The target is a pyridoxamine 5'-phosphate oxidase family protein from the Terrabacteria group.

Target sequence: MILKRYGAPTPTRLDSVHTRGVTIERRSRRVSSDQLDRLARRLMNSSPLCSLATVWPGGRPHINHMYFAWGGPFEIVWISDTDSRHSRNLAAKPAAAITIYDSHQTWGRPDRGIQLFGTAGVVTGGAAEQAARAYSARFPYEPSGPDTYPFYRFRPREVKLFYERILGAGTLVSAKVTRDGLAWARTEVFI

Starting binder, the first working design: SERLRRLFRIIMKLLLAARASSGSSKEAKREFLEAVREVAKSLDDEDREDLYEMAFPLAVTIFY

A model of the two together, with the target as the first chain:
Amino acid sequence: MILKRYGAPTPTRLDSVHTRGVTIERRSRRVSSDQLDRLARRLMNSSPLCSLATVWPGGRPHINHMYFAWGGPFEIVWISDTDSRHSRNLAAKPAAAITIYDSHQTWGRPDRGIQLFGTAGVVTGGAAEQAARAYSARFPYEPSGPDTYPFYRFRPREVKLFYERILGAGTLVSAKVTRDGLAWARTEVFI
Amino acid sequence: SERLRRLFRIIMKLLLAARASSGSSKEAKREFLEAVREVAKSLDDEDREDLYEMAFPLAVTIFY
């Protein structure tokens, strides 16, 4: 009954072509939530400085450095003047991203970093009290009157991290942020 | 270290004092930076370096 070559085999196992000597592998290298949490905590503690990305009203990106503290499921907190550029940007559009990486890098040695994606804004009441506790754990902060700067809180929905010493060279892991911590989404390995 | 935390506490007090005495963000920034420079004059070289190294990123966080 076969008339022609309709049943040519189709390899579904081979993920596509190497491009420029790079191999990308997905889904085959799951990282446990416990290990993701441990590595992310190390990254959050690796520097008191982060870089914050916000959006100008016209859509242009803005980036600034800032001292930060953190708590909960990777929420980042800081104080700022509401007139700062990043504060004005957040008042108009709460979309934000943050990166933390090890600034003491020797070229050619294993490196590490984390990118966090979510929203940020001013917090008040109980959320501000939580932010103040996290901030005071890292930075001395003893206000004695009403003349204070507001607390901001960044809430990530997704993170991407690399930690080459532990996860291997060229390995990037994406995770969703849940109430219980980090849930693995994807691993990409560049060889 | 406890020494660096003490210096940071000084910086934070200068920040909040400048806010309390200023009518605008631009004035508060100027007053804070001037106060840091004044305190720095009374410090030895090591403390002065550490004071500036901590105060500048705080100013960037707060005002820029």

Every structure described here is a computer model, and every effect on binding is a prediction scored from such models, not a measurement.

### Variant 1: L16→M and A28→G

Both substitutions are in binder helices. L16, in helix 1, packs against the target's P143; A28, in helix 2, only brushes the target's Y149.

The L16→M, A28→G form of the binder is predicted to grip the target far less tightly than the starting design, which remains the working design.

M16 now meets the target's Y141 and T148 instead of P143, and G28 has no steady partner. Elsewhere, binder M12 loses Y135 and A20 loses D147, while T61 gains W78. These shifts seem too modest to explain so large a drop; glycine's tendency to loosen a helix may contribute.

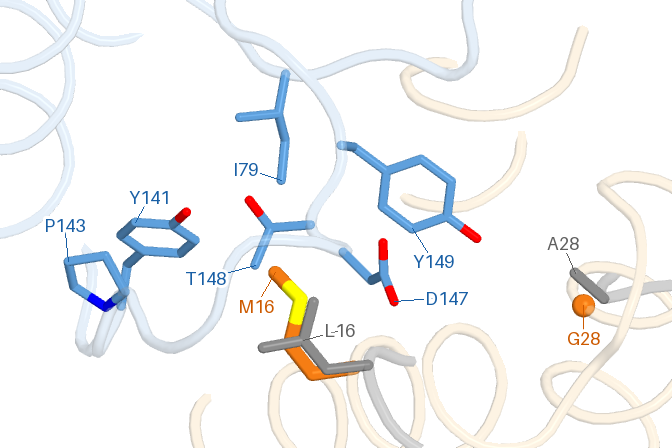
Close-up of L16→M and A28→G, with the old side chains in gray, the new ones in orange and target residues, including Y141, P143 and Y149, in blue. Throughout, dashed lines are the polar contacts of just the one model drawn; the discussion ignores those that don't recur across predictions.

### Variant 2: F8→L and M12→F

Two neighbouring turns of helix 1 change. F8 packs on the target's Y67, F139 and P140, and M12 on its I79, Y135 and Y141.

Our model estimates that F8→L with M12→F boosts binding. Both substitutions are carried into the working design.

L8 keeps only P140, whereas F12 touches Y135, F139, P140 and Y141, giving up I79. Binder L16 also reaches Y141, and I62 reaches D81. A likely reason is that an aromatic ring at position 12 suits a patch rich in aromatic target residues, though the pair was tested only together.

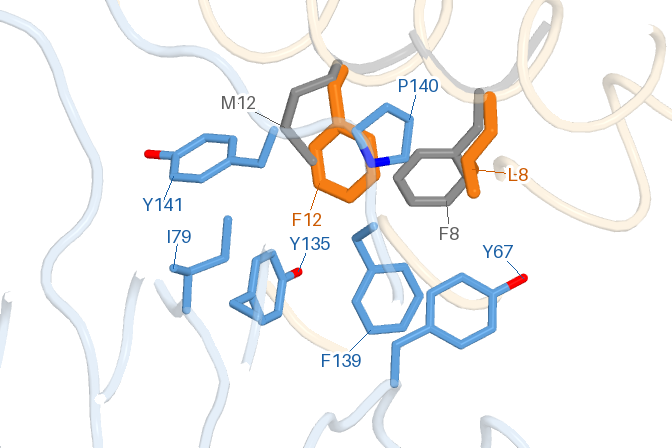
Close-up of F8→L and M12→F beside target residues Y67, Y135, F139, P140 and Y141.

### Variant 3: L8→F, R9→H, L15→E and A20→I

All four substitutions lie along helix 1, and the first restores the starting residue. L8 packs on the target's P140; R9 packs there too and forms a salt bridge with E142; L15 packs on Y149, and A20 on D147.

Bottom line on this set: much poorer predicted binding. The working design is unchanged.

The model no longer places the binder with confidence, so no new contacts can be described. One plausible contributor is E15, which puts a charge where leucine had packed against a tyrosine, but the four effects cannot be separated.

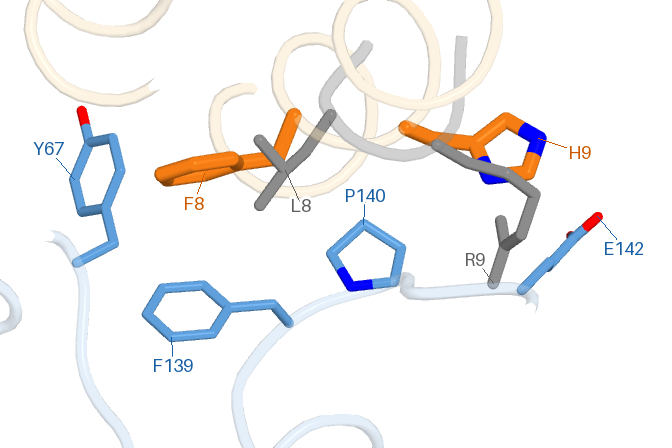
Close-up of L8→F and R9→H near target residues Y67, F139, P140 and E142.

### Variant 4: R19→V, A20→D, A28→I and F63→Y

R19, in helix 1, packs on the target's D147, T148 and Y149, and its side chain hydrogen-bonds to the backbone of T148. A20 packs on D147, A28 brushes Y149, and F63, in helix 3, packs on Y149.

In silico, these four substitutions together should lower affinity for the target by a wide margin. None is kept.

The binding pose is again uncertain, leaving no reliable contacts to compare. D20 would bring a negative charge close to the target's own D147, a probable source of repulsion, although any of the other three may share the blame.

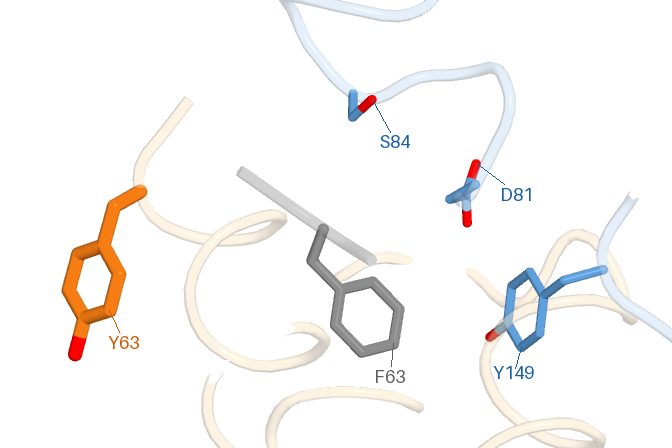
Close-up of F63→Y, laid onto the earlier design's pose, with target residues D81, S84 and Y149.

### Variant 5: R9→V, F12→M, V60→A and T61→D

R9 holds its salt bridge to the target's E142, and F12 packs among Y135, F139, P140 and Y141. In helix 3, V60 packs on H65. T61 packs on M66, its side chain hydrogen-bonds to the backbone of Y67, and its own backbone bonds to S80 and H86.

Scored R9→V, F12→M, V60→A and T61→D. Verdict: a large predicted loss, and the working design stands.

No trustworthy pose emerges. Valine cannot form the salt bridge that R9 makes, which may account for part of the drop; the return to M12 and the changes in helix 3 are equally untested on their own.

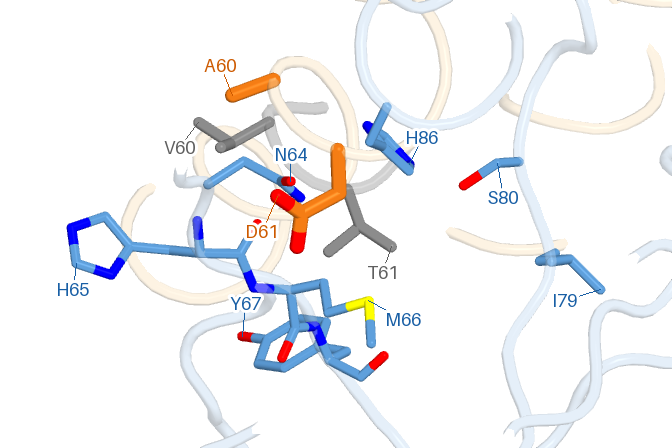
Close-up of V60→A and T61→D, laid onto the earlier design's pose, with target residues H65, M66, Y67, S80 and H86.

### Variant 6: T61→Q and Y64→D

T61 has the contacts just described. Y64, the last residue of the binder, sits in a loop and makes only slight contact with the target's H62, S84, R85 and H86.

The T61→Q, Y64→D form of the binder is predicted to grip the target more tightly. Both substitutions join the working design.

Q61 keeps the earlier contacts and adds a side-chain hydrogen bond to the backbone of I79. D64 pairs backbone to backbone with R85. Binder I62 gains a backbone hydrogen bond to S80 but loses some packing, as does S25. The longer amide side chain at 61 probably helps by reaching a second backbone site; D64's share is unknown.

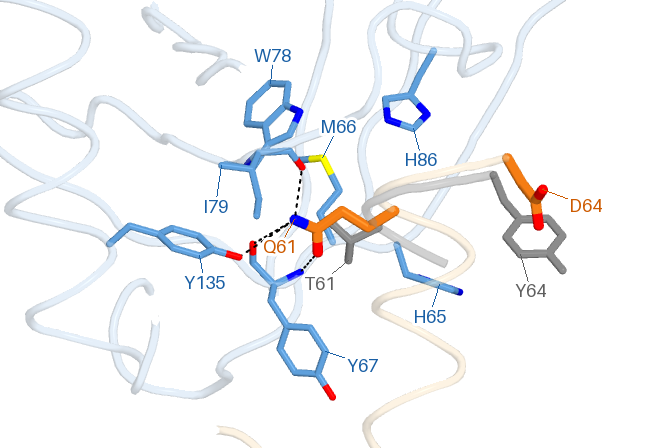
Close-up of T61→Q and Y64→D with target residues M66, Y67, I79, H86 and Y135.

### Variant 7: F12→Y and D64→S

F12 packs on the target's Y135, F139, P140 and Y141, while D64 makes its backbone pairing with R85.

Our model estimates that F12→Y with D64→S diminishes binding. The working design keeps F12 and D64.

Y12 retains all the packing and adds a hydrogen bond to Y135, and S64 retains the backbone pairing. Binder L15 gains a backbone hydrogen bond to Y149, but I62 loses its bond to S80. Contact lists alone do not settle the matter; losing a negative charge near the target's R85 may be part of it.

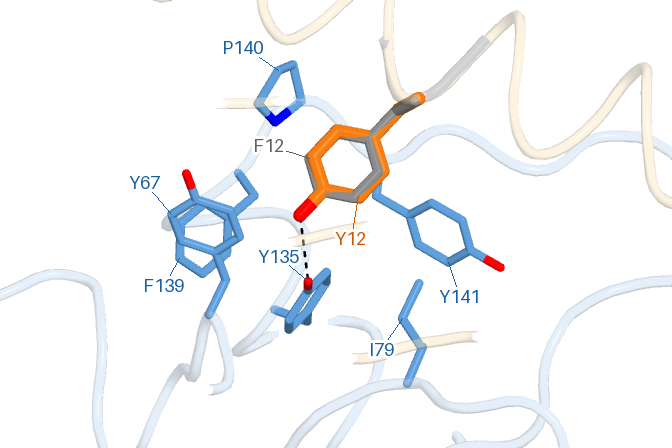
Close-up of F12→Y among target residues Y135, F139, P140 and Y141.

### Variant 8: F12→Y, L16→V, I62→L and D64→E

F12 and D64 are as before. L16 packs on the target's Y141 and P143. I62, in helix 3, packs on I79 and Y149, with backbone hydrogen bonds to S80 and D81.

Bottom line on this combination: much poorer predicted binding, so nothing is carried forward.

Y12 again adds a bond to Y135, and E64 keeps the pairing with R85. V16 loses P143, L62 exchanges its S80 bond for packing there, and binder M54 loses a backbone hydrogen bond to Y67. Valine's smaller side chain probably covers less of the surface at position 16, but that is only one change of four.

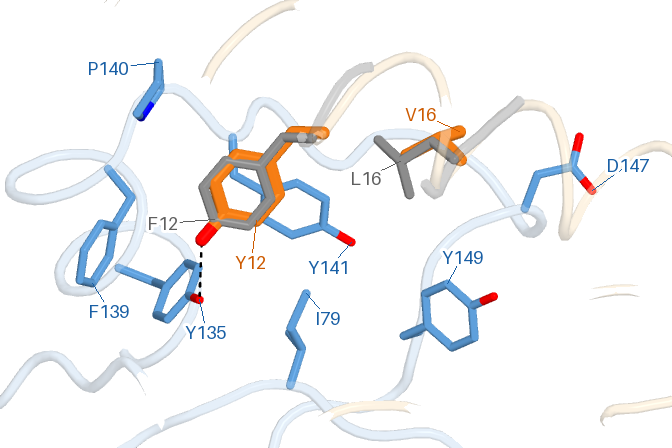
Close-up of F12→Y and L16→V with target residues Y135, F139, P140 and Y141.

### Variant 9: R5→I, R9→L, L15→I and R19→E

Three arginines on helix 1 are replaced. R5 packs on the target's P140, and its side chain hydrogen-bonds to the backbone of R138; R9 pairs with E142; R19 bonds to the backbone of T148. L15 packs on Y149.

In silico, the set should lower affinity for the target severely. The working design stays as it was.

With no confident placement, the new contacts are unknown. The likeliest explanation is the combined loss of positive charge and hydrogen bonding, though the arginines cannot be ranked from this variant.

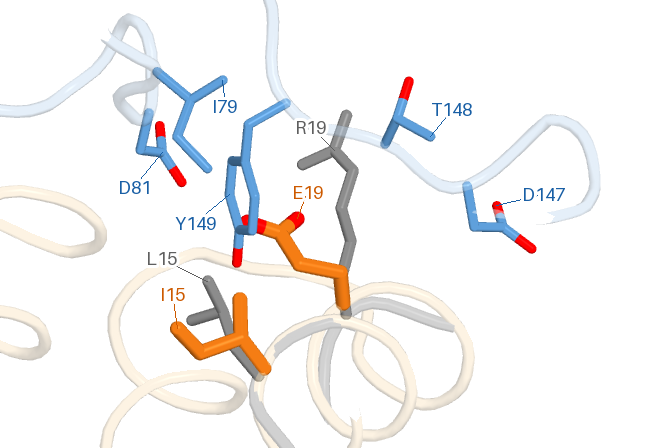
Close-up of L15→I and R19→E, laid onto the earlier design's pose, with target residues D81, D147, T148 and Y149.

### Variant 10: L16→G and A28→Y

L16 packs on the target's Y141 and P143, and A28 brushes Y149.

Scored L16→G with A28→Y. Verdict: a predicted loss, and both positions keep their old residues.

G16 grazes D147 and Y149, and Y28 grazes D81. Binder R19 gains a salt bridge with D81, L15 a backbone bond to Y149, and I62 packing on S80; M54 and I62 lose backbone bonds to Y67 and S80. Glycine has no side chain with which to replace leucine's packing, a probable cause that the new contacts do not offset.

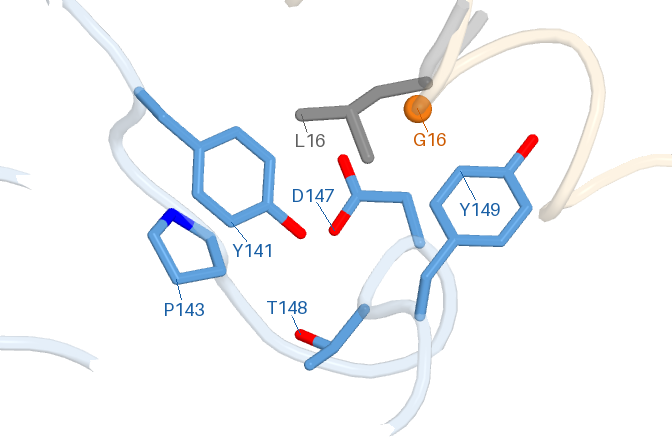
Close-up of L16→G with target residues Y141, P143, D147, T148 and Y149.

### Variant 11: F12→H and L58→M

F12 sits among the target's Y135, F139, P140 and Y141. L58, in helix 3, packs on Y67.

The F12→H, L58→M form of the binder is predicted to grip the target less tightly, and is set aside.

H12 hydrogen-bonds to Y135 but no longer packs on P140, while M58 still covers Y67. Binder R5 loses P140, and I62 loses its backbone bond to S80. Histidine's smaller, more polar ring is probably a poorer match for this largely aromatic patch.

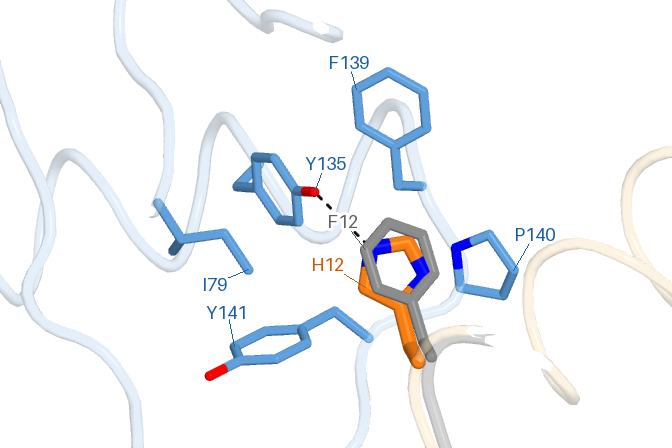
Close-up of F12→H with target residues I79, Y135, F139, P140 and Y141.

### Variant 12: R9→F and R19→V

R9 forms the salt bridge with the target's E142; R19 packs on D147, T148 and Y149 and bonds to the backbone of T148.

Our model estimates that R9→F with R19→V strongly diminishes binding. Both arginines remain.

The pose is lost from confident prediction. Neither phenylalanine nor valine can supply the charge or hydrogen bonding of arginine, which fits the drop without showing which site matters more.

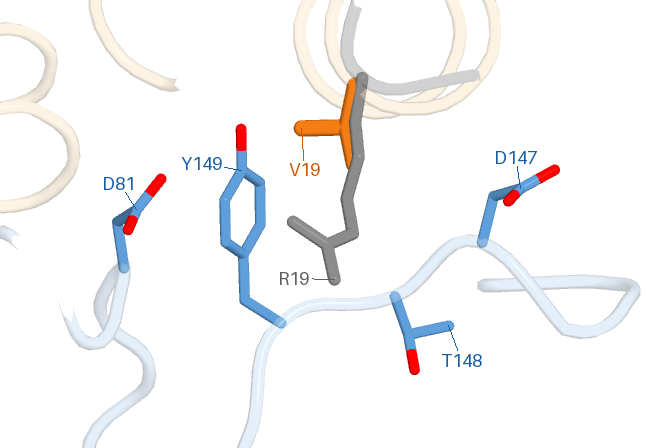
Close-up of R19→V, laid onto the earlier design's pose, with target residues D81, D147, T148 and Y149.

### Variant 13: R9→F, F12→I, S25→N and D64→V

R9 and F12 have their usual partners. S25, in helix 2, hydrogen-bonds to the target's D81 and D83, and D64 pairs through its backbone with R85.

Bottom line on this foursome: much poorer predicted binding. The working design is retained.

No new contacts can be read with confidence. Isoleucine is greasy but not aromatic, so it may be a weaker partner for the rings around position 12; the other three substitutions confound that reading.

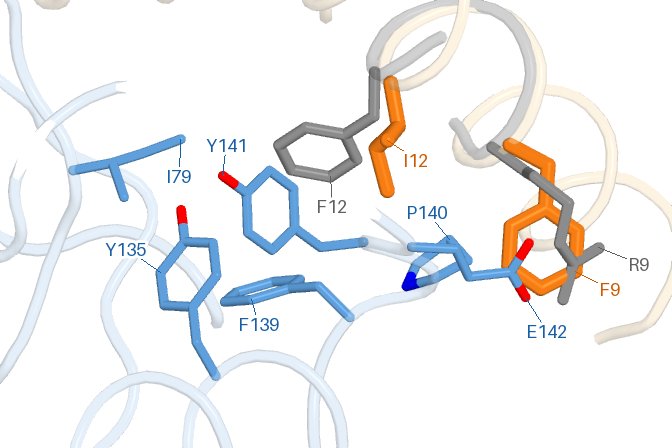
Close-up of R9→F and F12→I, laid onto the earlier design's pose, with target residues Y135, F139, P140, Y141 and E142.

### Variant 14: F12→E and A28→K

F12 packs in its aromatic patch on the target, and A28 brushes Y149.

In silico, F12→E with A28→K should lower affinity for the target by a large amount. Neither is adopted.

The model finds no dependable pose. A negative charge at 12 would replace a hydrophobic ring near the target's E142, a probable penalty, though K28 may add its own.

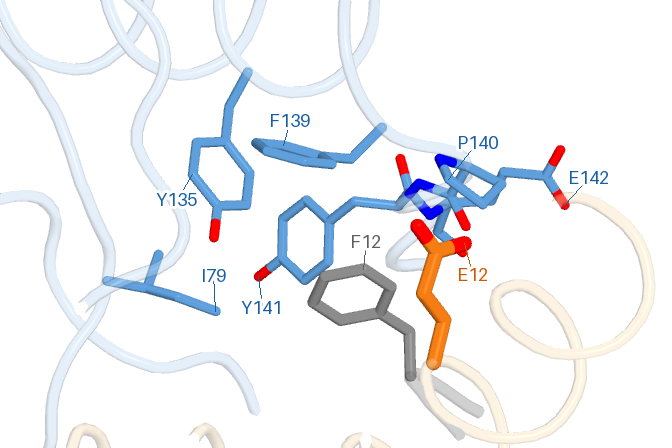
Close-up of F12→E, laid onto the earlier design's pose, with target residues Y135, F139, P140, Y141 and E142.

### Variant 15: L16→G and D64→A

L16 packs on the target's Y141 and P143; D64 pairs backbone to backbone with R85.

Scored L16→G with D64→A. Verdict: a predicted loss, leaving the working design in place.

G16 only grazes D147. A64 keeps the pairing with R85, and binder I62 loses its backbone bond to S80. As in the earlier glycine variant, the missing side chain at 16 is a likely contributor.

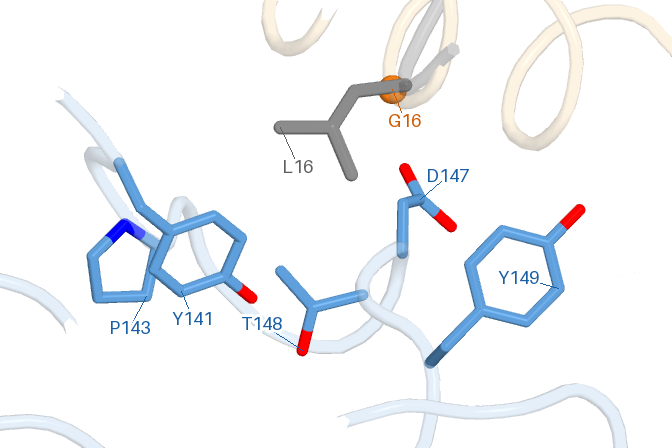
Close-up of L16→G with target residues Y141, P143, D147, T148 and Y149.

### Variant 16: A28→L and M54→V

A28 brushes the target's Y149, and M54, in helix 3, makes a backbone hydrogen bond to Y67.

The A28→L, M54→V form of the binder is predicted to grip the target far less tightly. The working design does not change.

No confident contacts are available for either new residue, so the cause stays open.

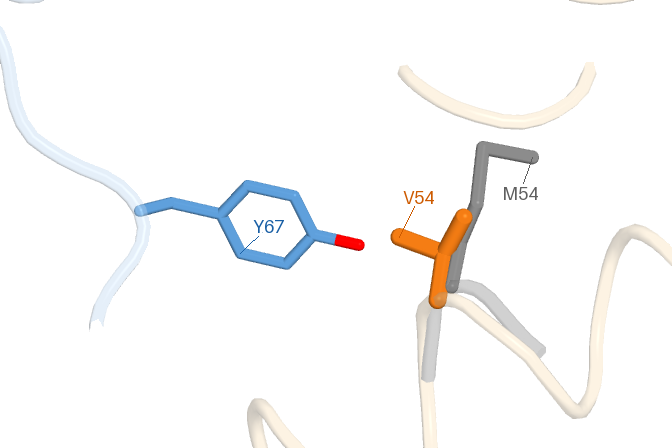
Close-up of M54→V, laid onto the earlier design's pose, with target residue Y67.

### Variant 17: R3→M, L16→F, F56→S and P57→I

R3 and F56 have no steady contact with the target. L16 packs on Y141 and P143, and P57, in helix 3, on Y67.

Our model estimates that these four substitutions together boost binding. All are carried into the working design.

F16 keeps both partners and adds T148; I57 keeps Y67 and adds L49. M3 and S56 still touch nothing steadily, and M54 trades its backbone bond to Y67 for packing on it. The larger side chains at 16 and 57 probably help by covering more of the target, though the variant does not separate them.

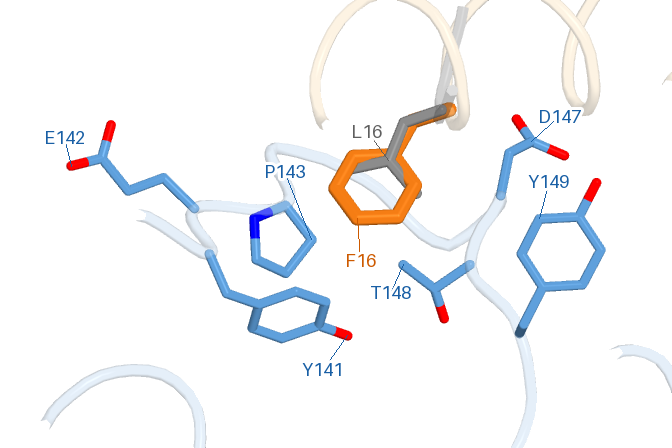
Close-up of L16→F with target residues Y141, P143, D147, T148 and Y149.

### The overall best design

The last working design is the best of the series, and is predicted to bind far better than the starting binder.

Final binder sequence: SEMLRRLLRIIFKLLFAARASSGSSKEAKREFLEAVREVAKSLDDEDREDLYEMASILAVQIFD

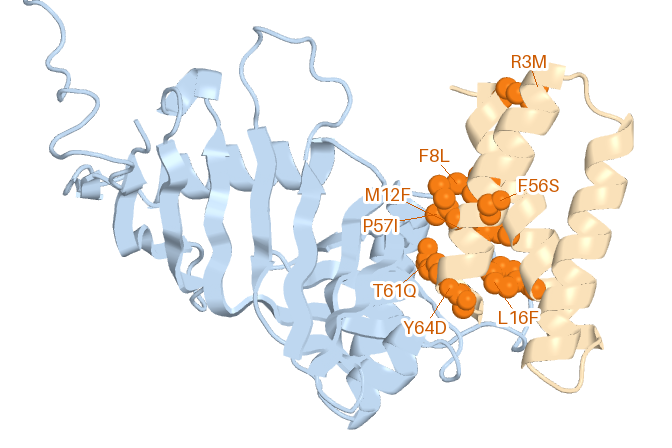
The whole final complex, with the target in pale blue, the binder in pale orange and the side chains that differ from the start as orange spheres.

### What this target wants from a binder

The predictions favor a helix 1 that combines hydrophobic and positively charged side chains. Position 12 favors phenylalanine against the target's Y135, F139, P140 and Y141; tyrosine, histidine, methionine, isoleucine and glutamate all appear in weaker variants, always with other substitutions. Position 16 favors a large hydrophobic side chain, with phenylalanine in the best design and glycine, valine and methionine in weaker ones.

Arginines at 5, 9 and 19 look worth keeping for R138, E142 and T148. Every variant that replaces any of them falls sharply, although none isolates a single arginine.

In helix 3, glutamine at 61 suits the exposed backbone of Y67 and I79, whereas aspartate there accompanies a large loss. Isoleucine at 57 and 62 offers useful packing. At 64, aspartate is the favored choice so far, but its backbone pairing with R85 survives several replacements, so that contact alone does not explain the preference.

The predictions advise against adding negative charge along helix 1, especially near D147 and E142, and against trimming position 16. They also favor leaving alanine at 28: glycine and four larger residues all occur in weaker variants, though never alone.